# A helical minibinder against ribosomal protein L14E

The starting design was a 93-residue helical minibinder that lay against ribosomal protein L14E from Butyrivibrio, making its contacts through helices 1 and 4.

Target sequence: MADIKKGSICRSLAGHDKGTYYIIVETGNVIKVSDGKYRPLSNPKVKNLKHLEIVDYEDKEIIRMIENNRLQNENIKYSIKKYLAHLDK

Starting design: SIKEVFDEVLQLFMEALENGEDLDEPMKEMLYKRLSPDDAEFLWQLYKRSKAFYKALVKKAKSEDDILMAMDDVMDEFQAKHKEHMEKKKKQQ

Structure prediction before any mutation:
Amino acid sequence: MADIKKGSICRSLAGHDKGTYYIIVETGNVIKVSDGKYRPLSNPKVKNLKHLEIVDYEDKEIIRMIENNRLQNENIKYSIKKYLAHLDK
Amino acid sequence: SIKEVFDEVLQLFMEALENGEDLDEPMKEMLYKRLSPDDAEFLWQLYKRSKAFYKALVKKAKSEDDILMAMDDVMDEFQAKHKEHMEKKKKQQ
């Protein structure tokens, strides 16, 4: 299983939010995710790692923003939108 | 810290639901050993209520998807109720 790190884009595999994309914003004992919209950074969603698919895509801008404590909801929304546009090509 | 303990509570609770295991004793021990009596009692009662809620939802489940939706609902409610409790305590300060 790939190492879990903050900034990864993931997709929910289970629950009411099945198919929803998120960015992992907290790690450790639990994984918490945010879509920057329905679950913003102020209220991230706890997810079971077994119910997440980590996508093979890295947004270095998101990682840098996390490291600098500058990540905002708009950054999350844009990163996910960019990833989804990449898939349509 | 209280956040670290709560994250461990979330992890243990998810394990209990996922595996169908009775983790009541380890949960209660962790809560009362690591938290104030007030916070421990709140989370202990929340844990028991949330587990009963999950069991009720699973009993009505017609598919695996329903079970996974129940788990998601229960974990969201657990997280929300704890956040509400902590905000209420802050205002009483």

On helix 1, the binder's K3 and D7 paired with the target's E26 and K32, while Q11, M14 and E18 ran past target residues N29, N48 and K50. Helix 4 covered the target's A14–H16 loop, offered D72 and D76 to its basic R39 and K45, and reached its backbone with Q79 and K83.

All structures here are models, and every gain, loss or neutral result is a computational estimate, not a measurement. Each round edited the incumbent, meaning the best design so far, and was compared with it.

## Helix 4 and the loops facing it

In round 1, K83N improved predicted binding. The lysine had hydrogen-bonded to the backbone of the target's S42, whereas the asparagine only grazed neighbouring N43. The binder's M14 also gained contact with target K47. Removing a positive charge near a basic stretch of the target may have helped, though the local contacts alone do not explain the gain. The edit was carried forward.

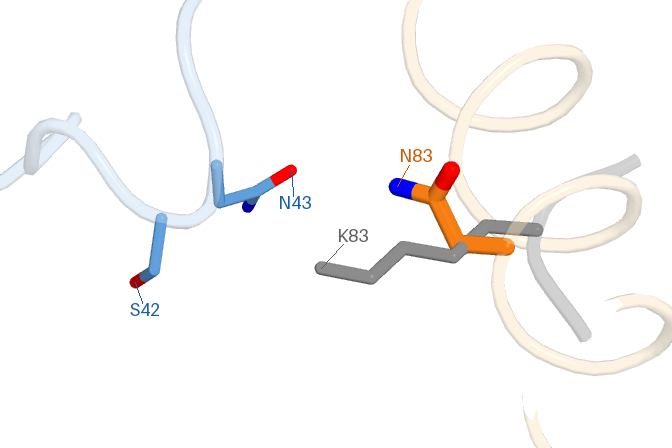
K83N beside target S42 and N43, with the old side chain gray, the new one orange and target residues blue, as in the other close-ups. The close-ups each come from a single predicted structure, whose polar contacts are dashed; the discussion ignores those that don't recur across predictions.

Round 2 tried D76R, and predicted binding was greatly reduced. The aspartate had formed salt bridges with the target's R39 and K45; with arginine, the binder could not be placed reliably. A cation facing those basic side chains probably turned attraction into repulsion.

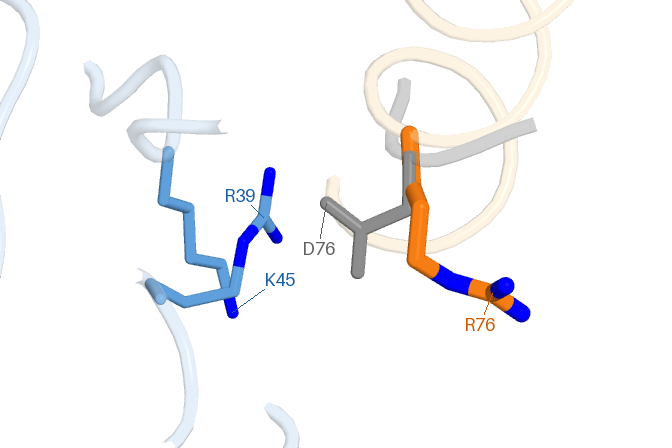
D76R with target R39 and K45.

Q11K and Q79N came together in round 3 and reduced predicted binding. K11 still rested on the target's N29. Q79 had lain against target V46 and hydrogen-bonded to the backbone of P44 and V46, but N79 merely brushed K32 and P44. Elsewhere, binder L10 gained target V30, while M14 lost K47 and M75 lost V46. Asparagine may be too short to reach that backbone, although the edits were not separated.

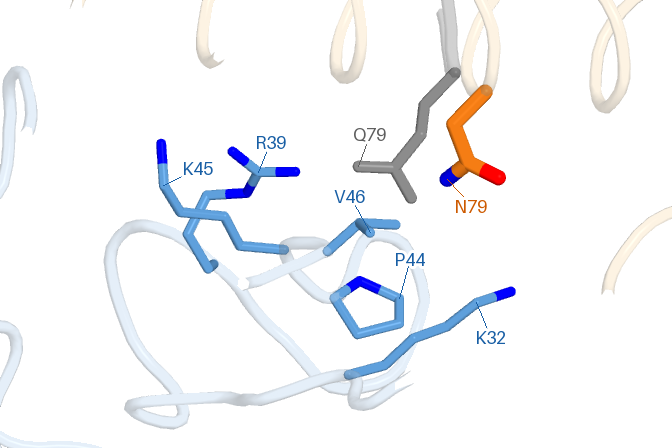
Q79N among target K32, R39, P44, K45 and V46.

Round 4 combined D72R with Q79Y, a pair expected to reduce affinity sharply. D72 had sat against the target's G15 and H16, bonding to the H16 backbone and pairing with K45, despite the like charge of target D17 nearby. The variant had no trustworthy pose. Either the charge reversal or a bulky ring in place of the Q79 amide could have been responsible.

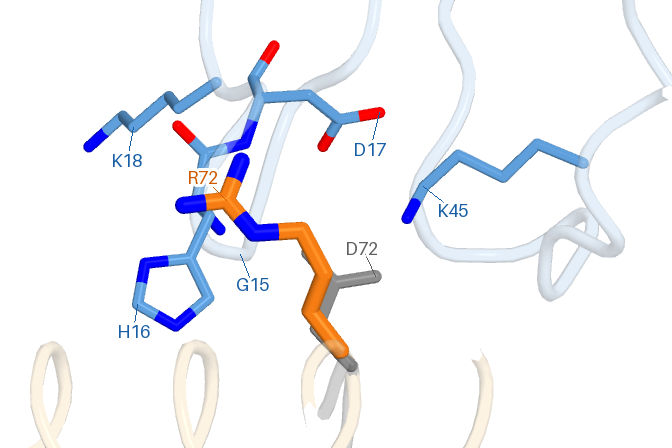
D72R near target G15, H16, D17, K18 and K45, with the variant laid onto the earlier design's pose.

With E15D and M69N in round 5, predicted binding improved. Position 15 had no lasting contact with the target as either residue. N69 kept the methionine's packing against target G15 and H16 and added a hydrogen bond to the H16 backbone. A small amide suits an exposed loop backbone, making this a plausible source of the gain, but it was not tested alone. Both edits joined K83N in the incumbent.

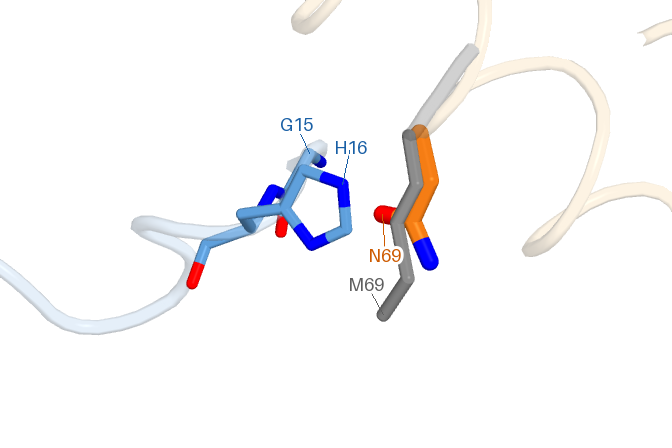
M69N against target G15 and H16.

Round 6 paired E8I with L68D and reduced predicted binding. Both positions kept their target partners, N29 for residue 8 and A14 for residue 68, but binder D72 lost its packing on H16, and M75 its packing on V46. A carboxylate is a poor match for an alanine methyl group, so L68D may have unsettled helix 4; this round alone could not assign the loss.

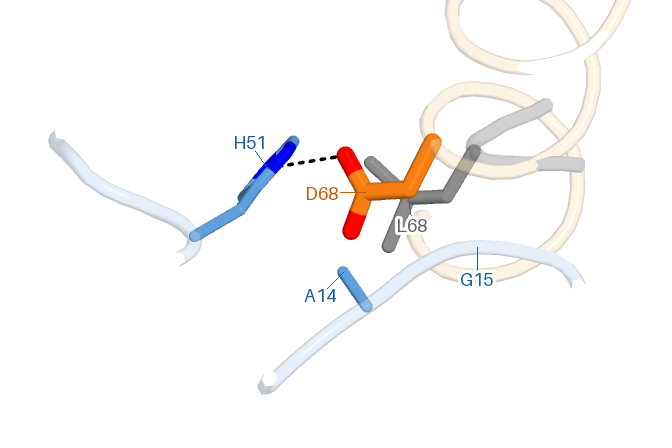
L68D near target A14, G15 and H51.

Predicted binding fell steeply in round 7, with L68R and Q79E. No dependable pose remained to compare with the leucine's contact on target A14 or the glutamine's on P44 and V46. Glutamate matches glutamine in length but cannot donate hydrogen bonds to backbone carbonyls, while arginine put a long, charged chain at a nonpolar contact. Either could have mattered.

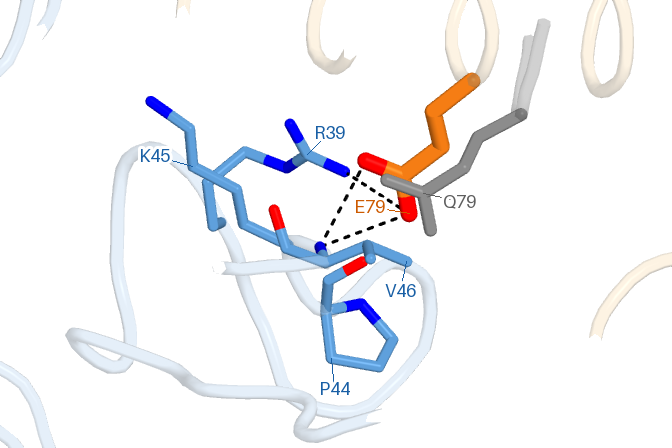
Q79E with target R39, P44, K45 and V46.

## The middle of the interface and the scaffold behind it

Round 8 introduced M14L and P26T, which were expected to reduce affinity. M14 had spanned the target's V46, K47 and N48, whereas leucine reached only N48. Binder position 26, in helix 2, stayed off the interface. E18 gained packing on target K50, but D72, M75 and Q79 each lost an interaction on the helix 4 side. Methionine's flexible reach may fit here better than a branched chain, though an effect of P26T on the fold cannot be excluded.

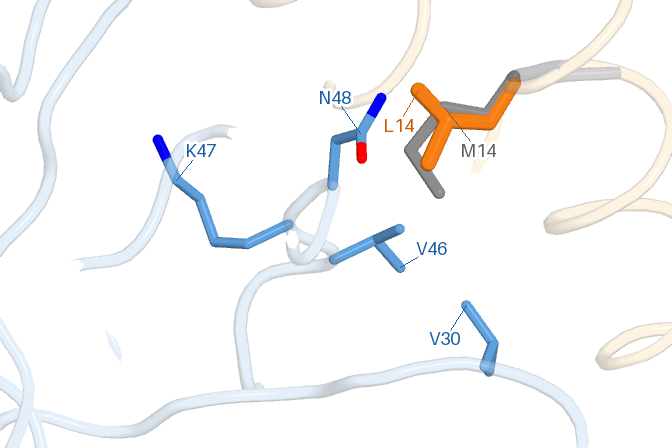
M14L beside target V30, V46, K47 and N48.

N19D and L23I, in round 9, left predicted binding essentially unchanged. Neither position engaged the target steadily before or after, consistent with the neutral result. The incumbent stayed.

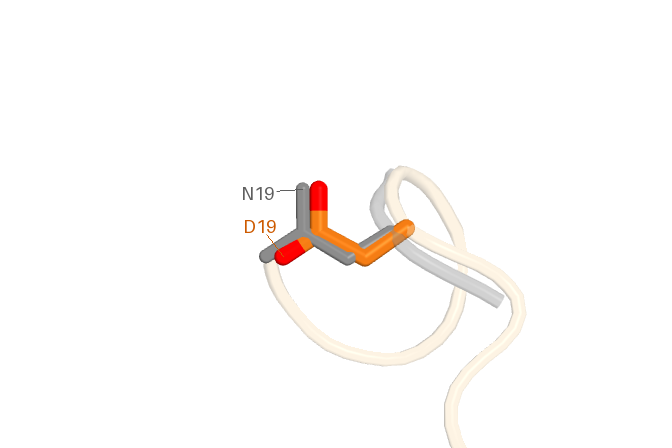
N19D, with no target residue close enough to be drawn.

In round 10, D73E with D76F greatly reduced predicted binding. D73 had hydrogen-bonded to the target's H16, and the longer glutamate found no stable partner. F76 leaned on target R39 but gave up the salt bridges to R39 and K45. Binder L68 gained contact with target G15 as N69 and D72 lost it, and D72 also lost its bond to the H16 backbone. Taken with D76R, this suggests that position 76 needs its negative charge, although D73E may have contributed.

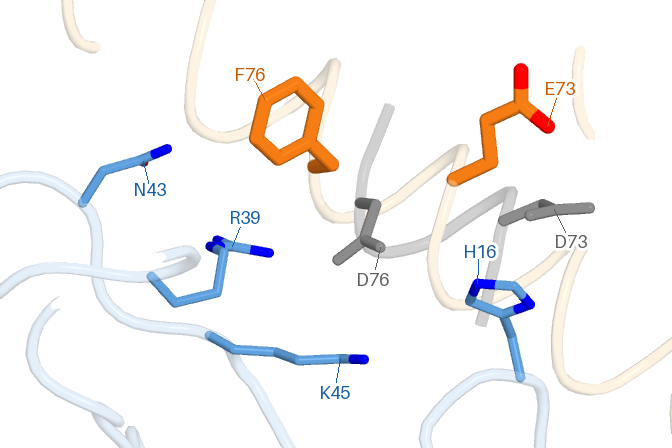
D76F and D73E with target H16, R39, N43 and K45.

Round 11 made the single edit L31I, and predicted binding was reduced. This helix 2 position had no steady target contact in either form, yet binder M14 lost target K47 and M75 lost V46. The β-branched isoleucine may have shifted the packing that supports the binding helices.

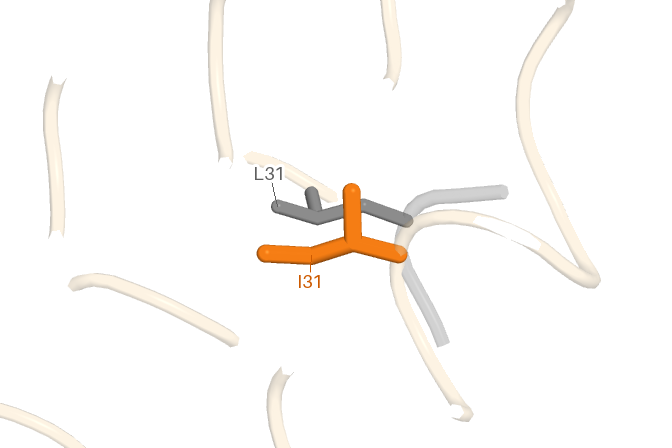
L31I, with no target residue near enough to appear.

## Helix 1 along the target

K3R, in round 12, was expected to reduce affinity substantially. Lysine had formed a salt bridge with the target's E26. Arginine lost it while remaining near the like-charged target K32, and binder M75 again left V46. The charge was the same, so side-chain shape presumably decided whether the pair could form.

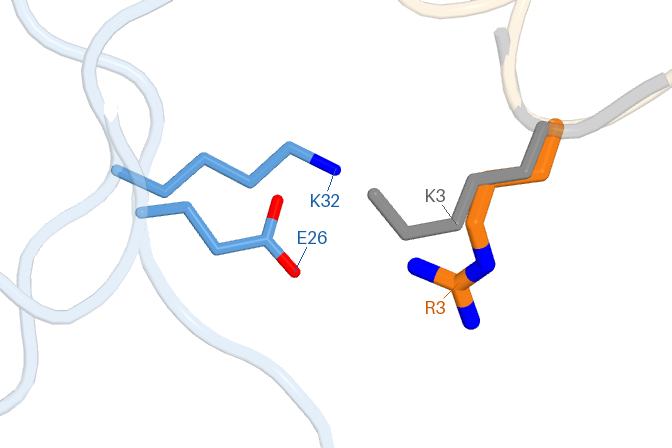
K3R with target E26 and K32.

Round 13 tested D7E and also gave a large reduction in predicted binding. Like the aspartate, glutamate packed on target V30, paired with K32 and lay near the like-charged E26. The losses were on helix 4: M75's packing on target V46, Q79's bond to the V46 backbone, and a hydrogen bond that N83 made to N43 in the incumbent. The extra methylene may have preserved the local salt bridge by displacing the binder as a whole.

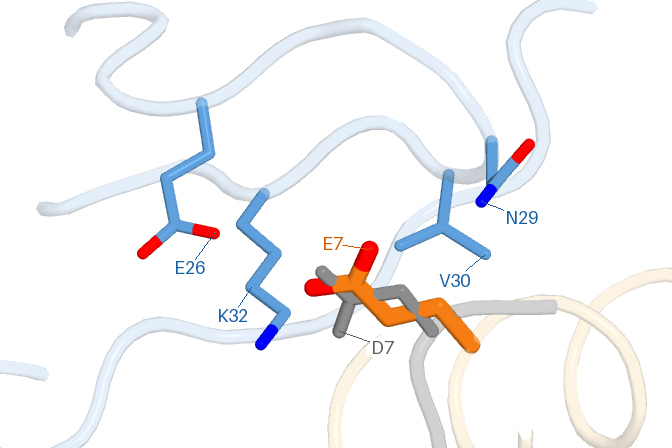
D7E among target E26, N29, V30 and K32.

Q11M reduced predicted binding in round 14. Glutamine had touched the target's N29 and V30, and methionine kept only N29. Its binder neighbours loosened too, E8 leaving N29 and M14 leaving V46 and K47. The glutamine may help seat this part of helix 1, which would also fit the round containing Q11K.

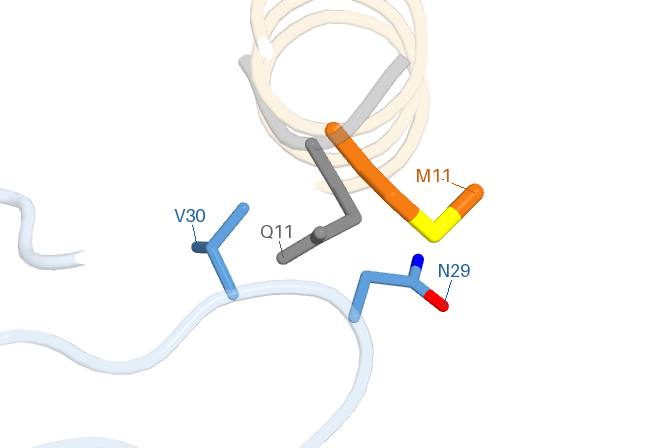
Q11M beside target N29 and V30.

Round 15 brought E8R, and predicted binding was reduced. Glutamate had rested on target N29, which arginine scarcely reached, and binder M14 again lost V46 and K47. Weaker packing or added positive charge against a lysine-rich target could account for this.

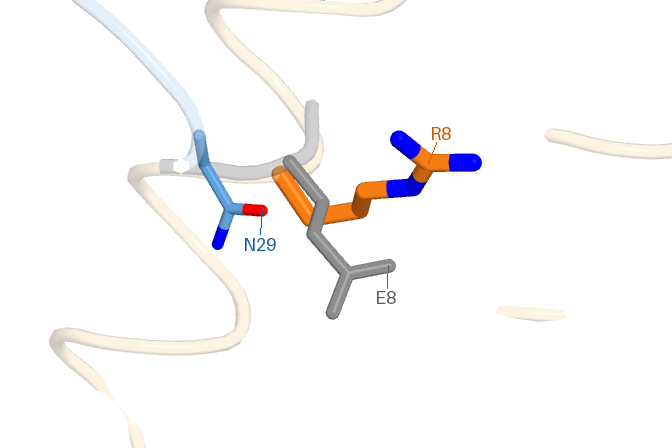
E8R next to target N29.

In round 16, E8I with E25G made no appreciable difference to predicted binding, and the incumbent stood. Isoleucine preserved the contact with target N29, and binder position 25 remained away from the target. Position 8 therefore seemed not to require an acid. Unless E25G masked a cost, this also points to L68D as the harmful edit in round 6.

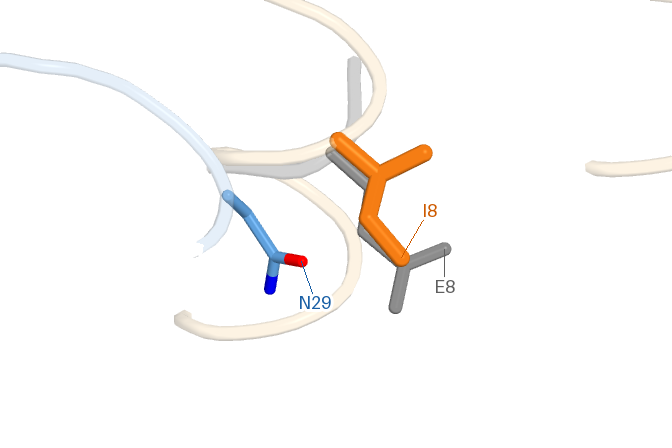
E8I next to target N29.

E18D, in round 17, left predicted binding about the same and was not adopted. Aspartate retained the salt bridge with the target's K50 but lacked the glutamate's hydrogen bond to H51, suggesting that this bond added little.

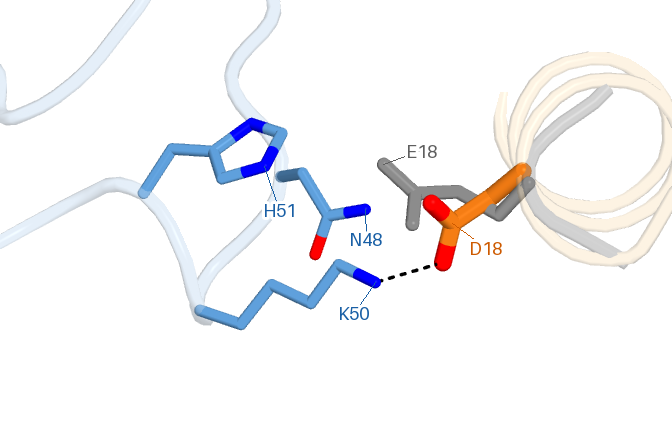
E18D with target N48, K50 and H51.

## The interface as a whole

The best design was the round 5 incumbent, carrying E15D, M69N and K83N. Its predicted binding was greatly improved over the start, and its interface was modelled with confidence.

Final design: SIKEVFDEVLQLFMDALENGEDLDEPMKEMLYKRLSPDDAEFLWQLYKRSKAFYKALVKKAKSEDDILNAMDDVMDEFQAKHNEHMEKKKKQQ

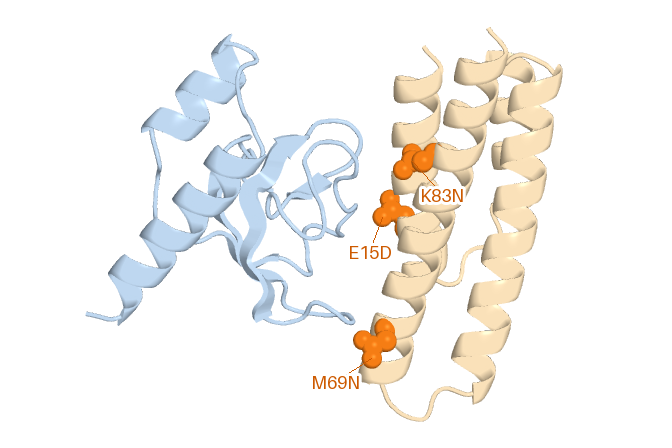
The final complex, with the target pale blue, the binder pale orange and side chains that differ from the start as orange spheres.

On helix 4, the predictions favor an acid at binder position 76, facing target R39 and K45. They also favor keeping D72 and D73 by the H16 loop, leucine at 68 against A14, and glutamine at 79 for the P44 and V46 backbone, although these were only changed alongside other edits. Asparagine is favored at 83 and, less certainly, at 69. M75's contact with target V46 vanished in many of the poorer variants and appears worth preserving.

On helix 1, the predictions favor exactly lysine at 3 and aspartate at 7 for target E26 and K32, glutamine at 11 over N29 and V30, and probably methionine at 14 across V46–N48. Position 18 accepts either acid opposite K50, and position 8 seems to accept glutamate or isoleucine against N29. They argue against positive charge facing the target's basic patch, and against assuming that a conservative swap is safe: K3R, D7E and even L31I, away from the interface, all reduced predicted binding.